The binder studied here, a nanobody, covers a patch on a cyanobacterial FdxN element excision controlling factor protein. The patch comprises the N-terminal helix, where leucines lie among charged side chains, and the end of a later helix with the loop that follows it. All structures and binding effects below are model predictions, so experiments might show something different.

Target sequence: MDKLNLYRELIQKLLTARAKLRSKSDPVESQTIFDTTKDHYQLVHVGWKDSSTRIYGCVLHIDIKDGKIWVQHDGTEDAIADQLVSEGVPKQDIVIAYHAPHVRQYTEFAVG

Starting nanobody: EVQLVESGGGLVQAGGSLRLSCVASGISIRNRLVAWYRQPPGNERDWVATISRSLKLYADSVKGRFTVSRDNAKNTLYLQMNSLEPEDTATYYCWDNRYDIWGQGTLVTVSS

Predicted complex (target, then binder):
């Protein structure tokens, strides 16, 4: 069964939607960076907030690895893992990868 | 106790249309990630389309021709298939992600 292609489309749609939330008047860009071959998916903010304030950083980094969705980084207030669950992804298909491995066993999410 | 039952398959000429139905019992499909898969003769099951709480997702091979929808009052998932091609010939299955449950399938045959 190929649920991974479904997850690839889901992740791309969610990150693309998050990128569109930024105002068009905002000088800082939200860029999606998708490698569908190696299954690396990022949302990055990049630009200059004003004449002297540099903005560059990863906002979201998601991998598909070992048949599961790995949330490597989440710098947002609205956790992407909760959004995945709300869309119907079972918690056991999601790894909260920015938690140390020994901590993961104390949640309903997958350990690896 | 939980069942998915597909219907609406049949023989159709190329260029024609069919609507498939998947009736769920024992679970509510409201706000759930439920999907259509298909298995062409002699081949593996392929993902076709998914409806989640807020999204509709499609495989590249069916984008613009197929539409997934849901009637919560009837607890039914639909697949509207337009501009059918002989390559769409397959047994179509409904799938619920949370319980990993499949229907029995409904055969669609597209003749040239």
């Amino acid at each position: 069964m190929d649920k991974l292609n479904l997850y690839r489309e889901l992740i791309q749609k969610l990150l693309t939607a998050r990128a569109k939330l930024r105002s068009k008047s905002d000088p800082v860009e939200s860029q999606t960076i998708f490698d569908t071959t190696k299954d690396h998916y990022q949302l990055v903010h990049v630009g200059w907030k004003d004449s002297s304030t540099r903005i560059y950083g990863c906002v979201l980094h998601i991998d598909i690895k070992d048949g599961k969705i790995w949330v490597q980084h989440d710098g947002t207030e609205d956790a992407i893992a909760d959004q995945l669950v709300s869309e119907g992804v079972p918690k056991q298909d999601i790894v909260i990868a920015y938690h140390a491995p020994h901590v993961r066993q104390y949640t309903e999410f997958a350990v690896g | 106790e939980v069942q998915l039952v597909e219907s609406g398959g049949g023989l159709v000429q190329a260029g024609g249309s069919l609507r498939l139905s998947c009736v769920a019992s024992g679970i509510s499909i409201r706000n759930r990630l439920v999907a259509w898969y298909r298995q062409p003769p002699g081949n593996e099951r392929d993902w076709v389309a998914t409806i989640s709480r807020s999204l509709k997702l499609y495989a590249d091979s069916v984008k613009g021709r197929f539409t997934v929808s849901r009637d919560n009052a009837k607890n039914t998932l639909y697949l509207q298939m337009n501009s059918l091609e002989p390559e769409d010939t397959a047994t179509y299955y409904c799938w619920d992600n949370r319980y990993d449950i499949w229907g029995q399938g409904t055969l669609v045959t597209v003749s040239s």

Residues are numbered sequentially along each chain, without an antibody numbering scheme. Each trial mutates the working design, the best so far, and is compared with it.

Trial 1 changes binder Ile29 to Leu in CDR1, where the isoleucine has no lasting target contact. The mutation is predicted to be beneficial and is kept. Leucine makes no lasting contact either, so the interface offers no direct explanation.

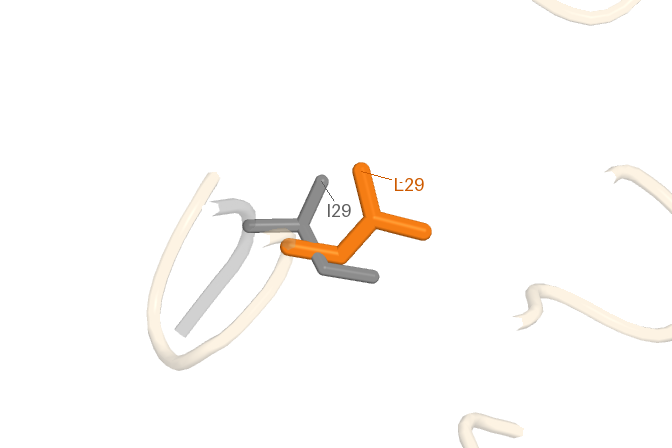
Ile29 to Leu, with no target residue near enough to draw; close-ups show old side chains in gray, new ones in orange and target residues in blue. Only one of the repeated predictions is pictured each time, with dashes for its possible hydrogen bonds; the text goes by what most predictions agree on, which may be fewer bonds.

Trial 2 changes Arg53 to Asn in CDR2. The arginine hydrogen-bonds to target Ser86 and forms a salt bridge with target Glu87. Computed binding goes down. Asparagine retains backbone-mediated bonds to both residues, but the salt bridge and the bond to the serine side chain disappear, and the binder shifts. Those losses may account for the drop.

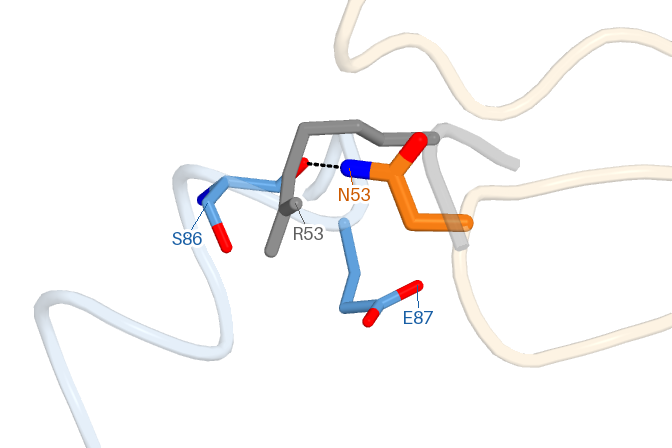
Arg53 to Asn beside target Ser86 and Glu87.

In trial 3 the mutation is Leu57 to Gly. This CDR2 leucine rests against Glu9, Leu10 and Lys13 on the target's first helix. The variant scores far below the working design and cannot be placed reliably on the target. Glycine probably leaves the nonpolar parts of those side chains uncovered.

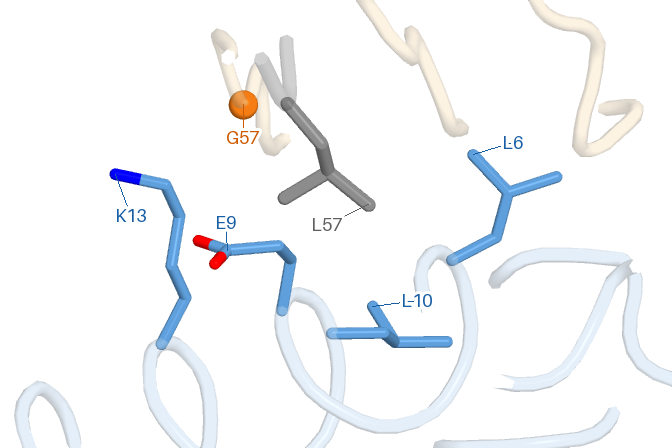
Leu57 to Gly near target Leu6, Glu9, Leu10 and Lys13.

Trial 4 takes the same helix-facing residue from Leu57 to Ala. This is predicted to be strongly deleterious, again with no dependable binding orientation. A methyl group seems too short to replace leucine.

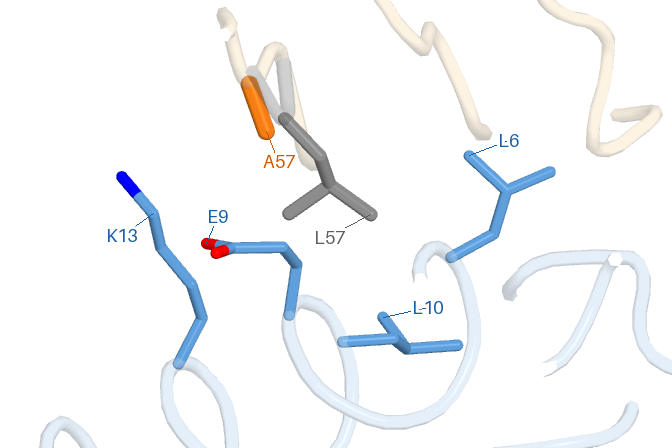
Leu57 to Ala near target Leu6, Glu9, Leu10 and Lys13.

Trial 5 combines Arg53 to Asn, Lys56 to Ile and Leu57 to Met. Besides the salt-bridging arginine and the helix-facing leucine, this replaces a lysine that grazes target Lys13. The set is predicted to impair binding. The binder shifts much as in trial 2, Ile56 has no lasting contact, and Met57 meets target Met1 and Glu9. Asn53 may explain the decline, but the individual effects are unresolved.

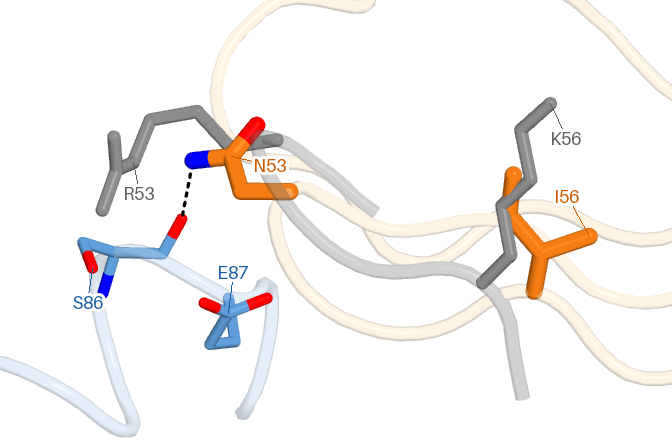
Arg53 to Asn and Lys56 to Ile, with target Ser86 and Glu87.

Trial 6 changes Leu33 to Gln in CDR1. The leucine spans both halves of the patch, touching target Leu6 and Gly88. Computed binding falls sharply, and the complex becomes uncertain. A polar amide is probably costly to bury beside the target's leucine.

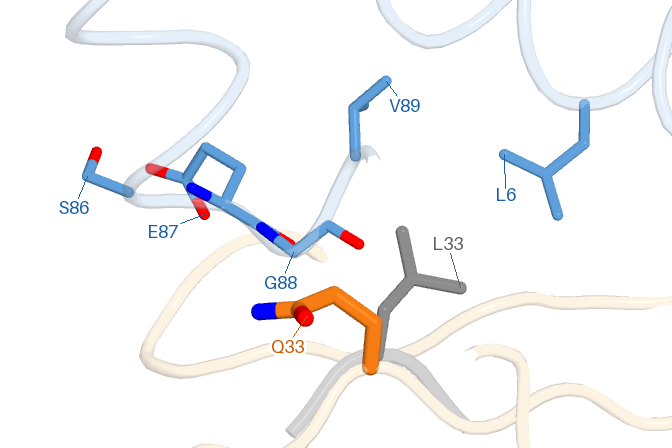
Leu33 to Gln, laid onto the earlier pose, with target Leu6, Ser86, Glu87, Gly88 and Val89.

Trial 7 changes Ala35 to Met, at a CDR1 position that only brushes target Leu6. The mutation is expected to hurt greatly, and no reliable arrangement emerges. There may be too little room for a long side chain.

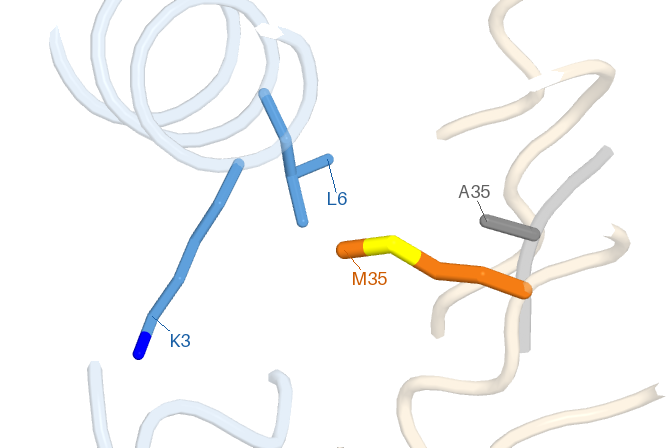
Ala35 to Met near target Lys3 and Leu6.

In trial 8, Tyr58 to Asn replaces a CDR2 ring that has marginal contact with target Glu9. The variant scores far lower, with its placement in doubt. So small a contact hardly explains this; the ring may instead support the binder's own structure.

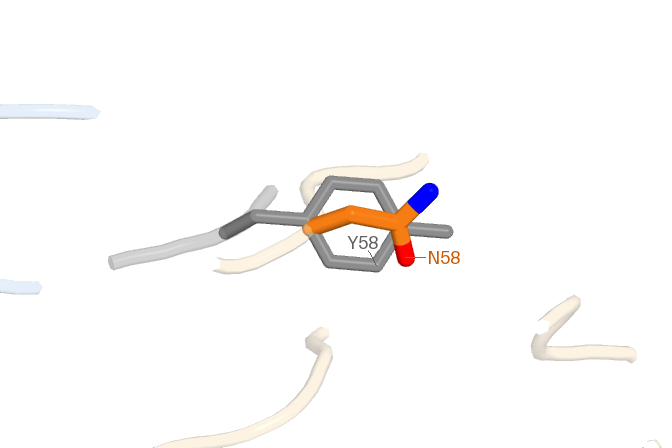
Tyr58 to Asn, with no target residue near enough to draw.

Trial 9 tests Leu57 to Glu, at the position covering target Glu9, Leu10 and Lys13. It is predicted to impair binding severely and yields no trustworthy complex. Although glutamate could in principle pair with Lys13, it would bring a negative charge close to Glu9 and the nonpolar Leu10.

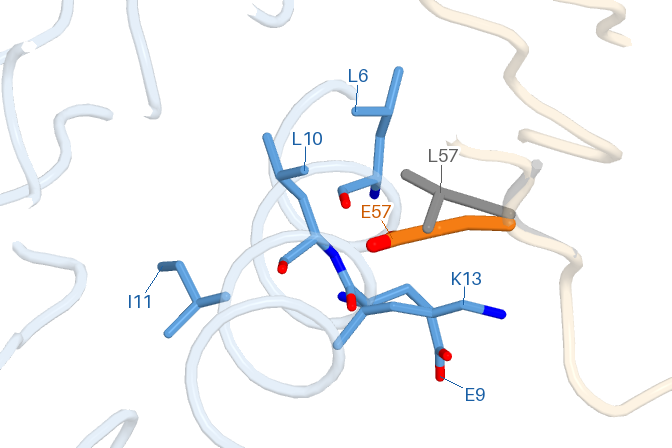
Leu57 to Glu, laid onto the earlier pose, with target Leu6, Glu9, Leu10, Ile11 and Lys13.

Trial 10 sets a ring against the same three target residues through Leu57 to Phe. Computed binding drops steeply, and the orientation is again uncertain. Phenylalanine is hydrophobic too, so size and shape evidently matter here.

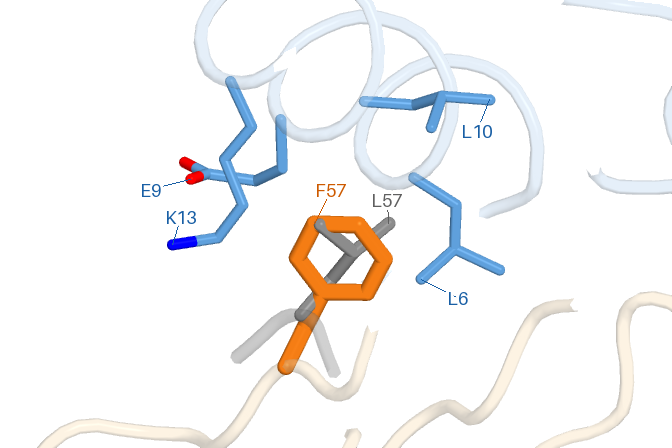
Leu57 to Phe near target Leu6, Glu9, Leu10 and Lys13.

Trial 11 joins Arg53 to Asn with two CDR3 mutations, Arg98 to Gln and Tyr99 to Ser. Arg53 holds target Ser86 and Glu87, whereas neither CDR3 residue has a lasting contact. The combination is predicted to improve binding and becomes the working design. Gln98 reaches target Pro90, while Ser99 stays off the target.

The binder also shifts. Its Asn31 now touches Ser86, and the backbones of Asn31 and Leu33 hydrogen-bond to those of Gly88 and Glu87, respectively. These gains may outweigh the lost salt bridge and the framework's lost contacts with target Asp2, Asn5 and Leu6. Since Asn53 alone scored lower, one or both CDR3 mutations presumably contribute.

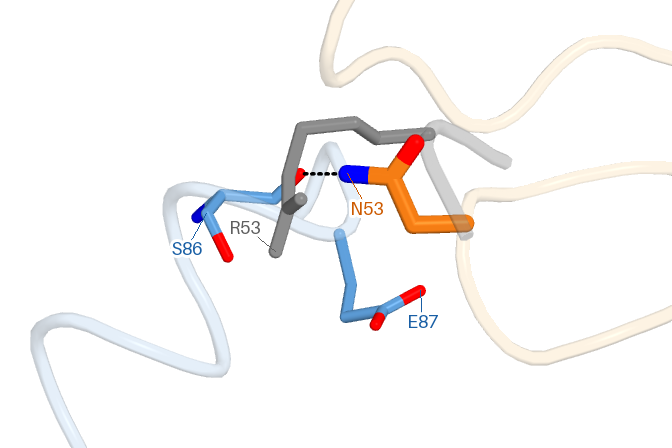
Arg53 to Asn with target Ser86 and Glu87.

Trial 12 combines Ser28 to Thr, Leu57 to Ala and Gln98 to Asp. Ser28 in CDR1 has no lasting contact, Leu57 now lies against target Met1 and Glu9, and Gln98 touches target Pro90. The set is predicted to be strongly deleterious, leaving the complex ill defined. Ala57 is a suspect after trial 4, though the other mutations may share responsibility.

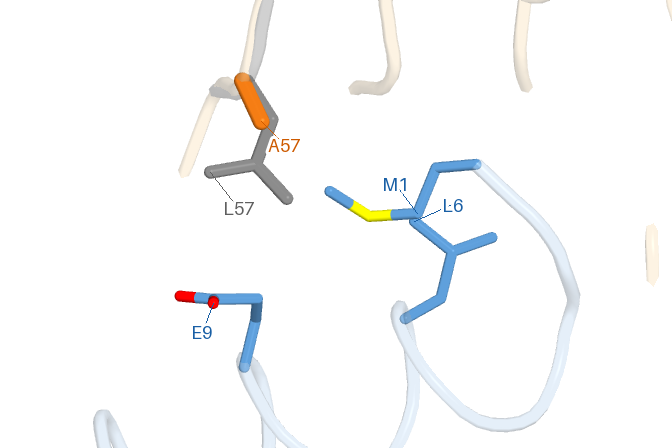
Leu57 to Ala, laid onto the earlier pose, with target Met1, Leu6 and Glu9.

Trial 13 changes Leu55 to Gln in CDR2. Since the shift, this leucine has covered target Glu9, Leu10 and Lys13. Computed binding goes down sharply, and the binder cannot be positioned with confidence. A polar group probably makes a poor cover for Leu10 and the neighboring hydrocarbon stems.

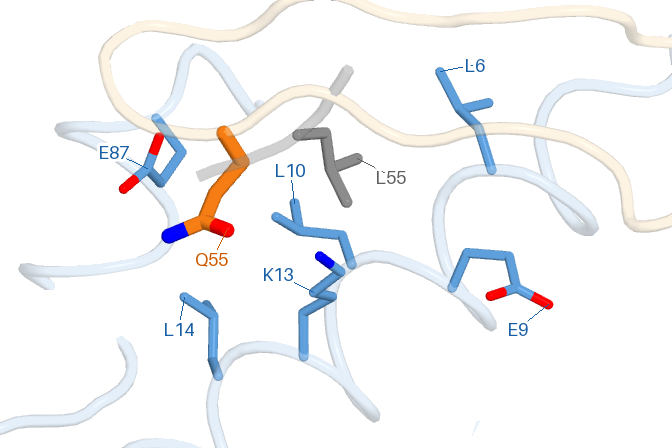
Leu55 to Gln among target Leu6, Glu9, Leu10, Lys13, Leu14 and Glu87.

Trial 14 brings together Arg32 to Lys, Ser52 to Tyr and Leu55 to Ile. Arg32 in CDR1 skims target Ser86 through Gly88, Ser52 in CDR2 hydrogen-bonds to target Glu87, and Leu55 covers the first helix. The variant scores far below the working design and has no credible placement. Tyrosine might crowd Glu87, or isoleucine might fit the helix poorly, but no single mutation can be blamed.

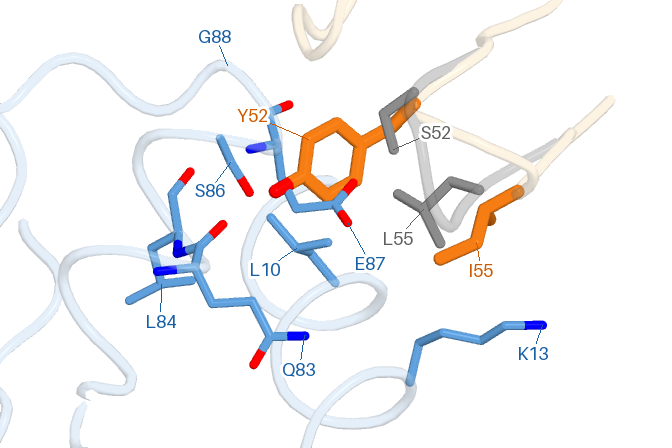
Leu55 to Ile and Ser52 to Tyr, laid onto the earlier pose, with target Leu10, Lys13, Gln83, Leu84, Ser86, Glu87 and Gly88.

Trial 15 changes Thr50 to Ile, where CDR2 meets target Leu6. The mutation is expected to hurt. Isoleucine touches both Met1 and Leu6, and binder Leu33 also reaches Leu6, but the backbone bond between binder Asn31 and target Gly88 is lost. The added nonpolar contact apparently fails to compensate.

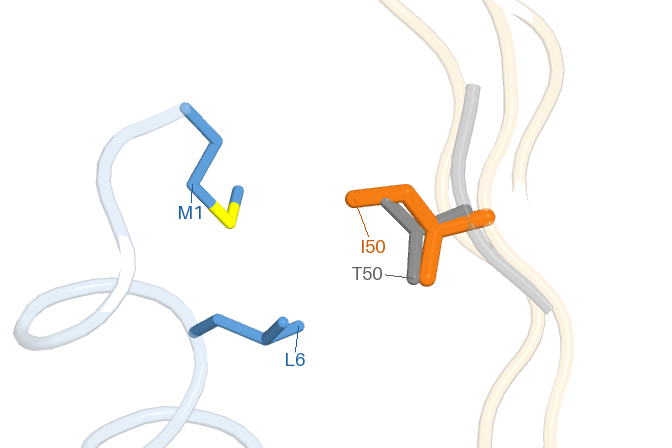
Thr50 to Ile near target Met1 and Leu6.

Trial 16 revisits Leu57 to Phe, with the leucine now touching target Met1 and Glu9. The result is a large fall in computed binding. The ring settles against Glu9, Leu10 and Lys13, and some contacts form elsewhere, but binder Asn31 and Leu33 both lose their backbone bonds to the target. Accommodating the ring seems to pull CDR1 out of alignment.

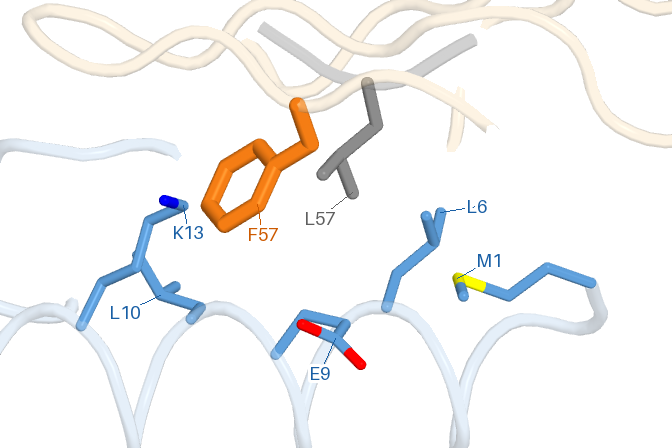
Leu57 to Phe near target Met1, Leu6, Glu9, Leu10 and Lys13.

In trial 17, Ser52 to Thr adds a methyl group beside the hydroxyl that bonds to target Glu87. This is predicted to be deleterious. That bond survives, but binder Leu33 loses its bond to the Glu87 backbone, and framework Tyr37 loses one to the target's Met1 backbone. Even a little extra bulk may disturb the fit.

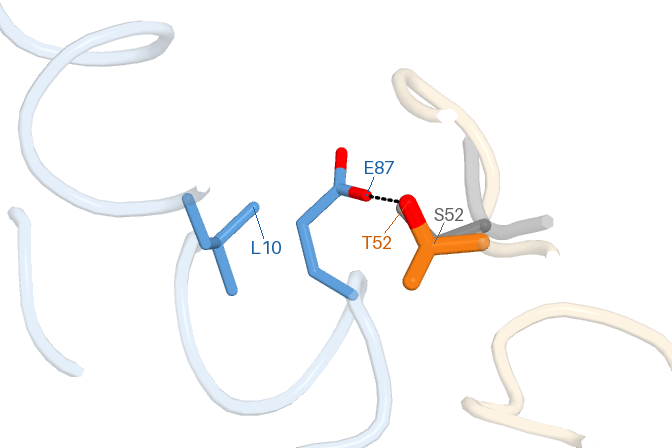
Ser52 to Thr near target Leu10 and Glu87.

Trial 18 changes Val34 to Leu, at a CDR1 position with no lasting target contact. The variant scores above the working design and replaces it. Leucine also stays off the target, so contacts do not explain the gain; better packing inside the nanobody is one possibility.

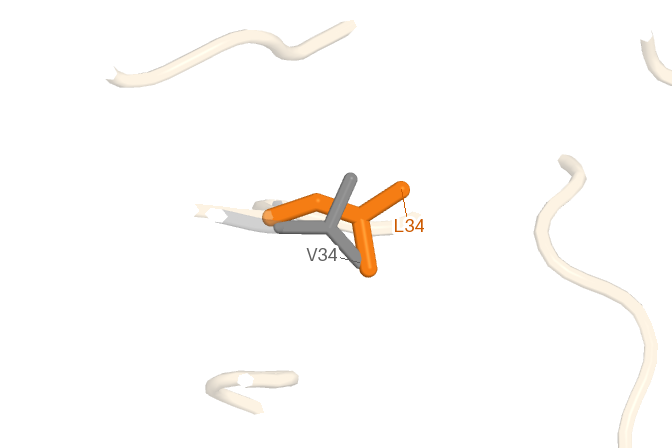
Val34 to Leu, with no target residue near enough to draw.

Trial 19 changes Asn31 to Gly. The asparagine touches target Ser86 and bonds through its backbone to target Gly88. The mutation is predicted to impair binding greatly. Glycine keeps the Gly88 bond, but the Ser86 contact disappears, as does the bond from binder Leu33 to target Glu87. The side chain may help steady this stretch of CDR1.

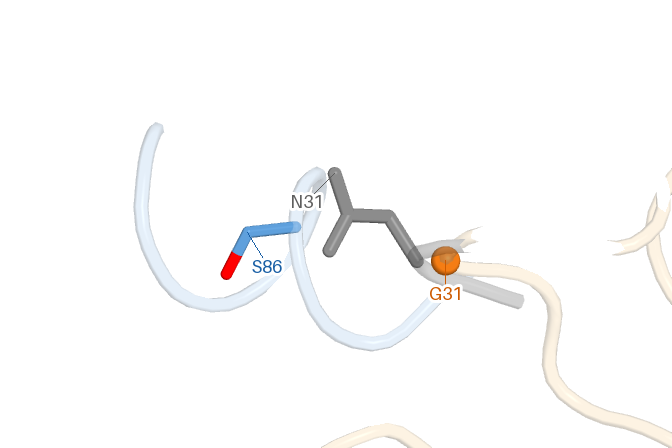
Asn31 to Gly beside target Ser86.

The best design overall comes from trial 18 and carries Ile29 to Leu, Val34 to Leu, Arg53 to Asn, Arg98 to Gln and Tyr99 to Ser. Its computed binding is far above that of the starting nanobody, and its interface is modelled with confidence.

Final nanobody: EVQLVESGGGLVQAGGSLRLSCVASGISLRNRLLAWYRQPPGNERDWVATISNSLKLYADSVKGRFTVSRDNAKNTLYLQMNSLEPEDTATYYCWDNQSDIWGQGTLVTVSS

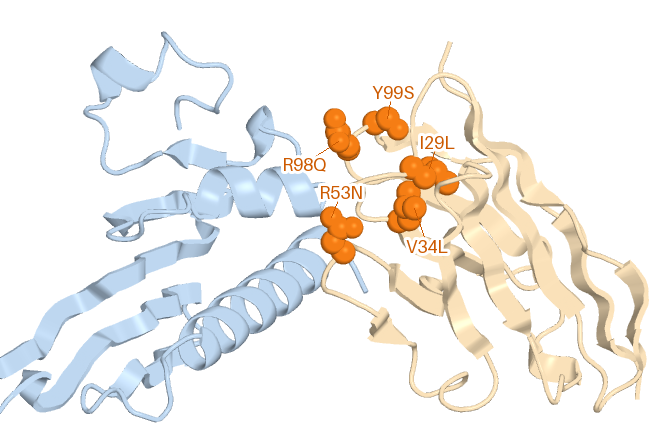
The whole final complex, with the target pale blue, the binder pale orange and side chains that differ from the start as orange spheres.

Along the target's first helix, the predictions favor closely fitted aliphatic side chains: binder Leu55 over Leu10 and Lys13, Leu57 against Glu9, and the smaller Thr50 against Leu6. Framework Tyr37 and Trp47 meet target Met1. Around target Ser86 through Pro90, they favor compact polar residues and backbone pairing. Binder Ser52, Asn53 and Ser54 bond to Glu87, Asn31 and Leu33 align with the target backbone, Asn97 bonds to Tyr7 and Gly88, and Gln98 touches Pro90. Away from the interface, leucine is preferred at binder positions 29 and 34.

The predictions argue against glutamine at 33 or 55, extra bulk at 35, 50 or 52, trimming Asn31 or Tyr58, and tiny, acidic or aromatic residues at 57. The salt bridge from position 53 appears dispensable only alongside the CDR3 mutations, and added contacts are not expected to help when they cost CDR1 its backbone bonds to the target.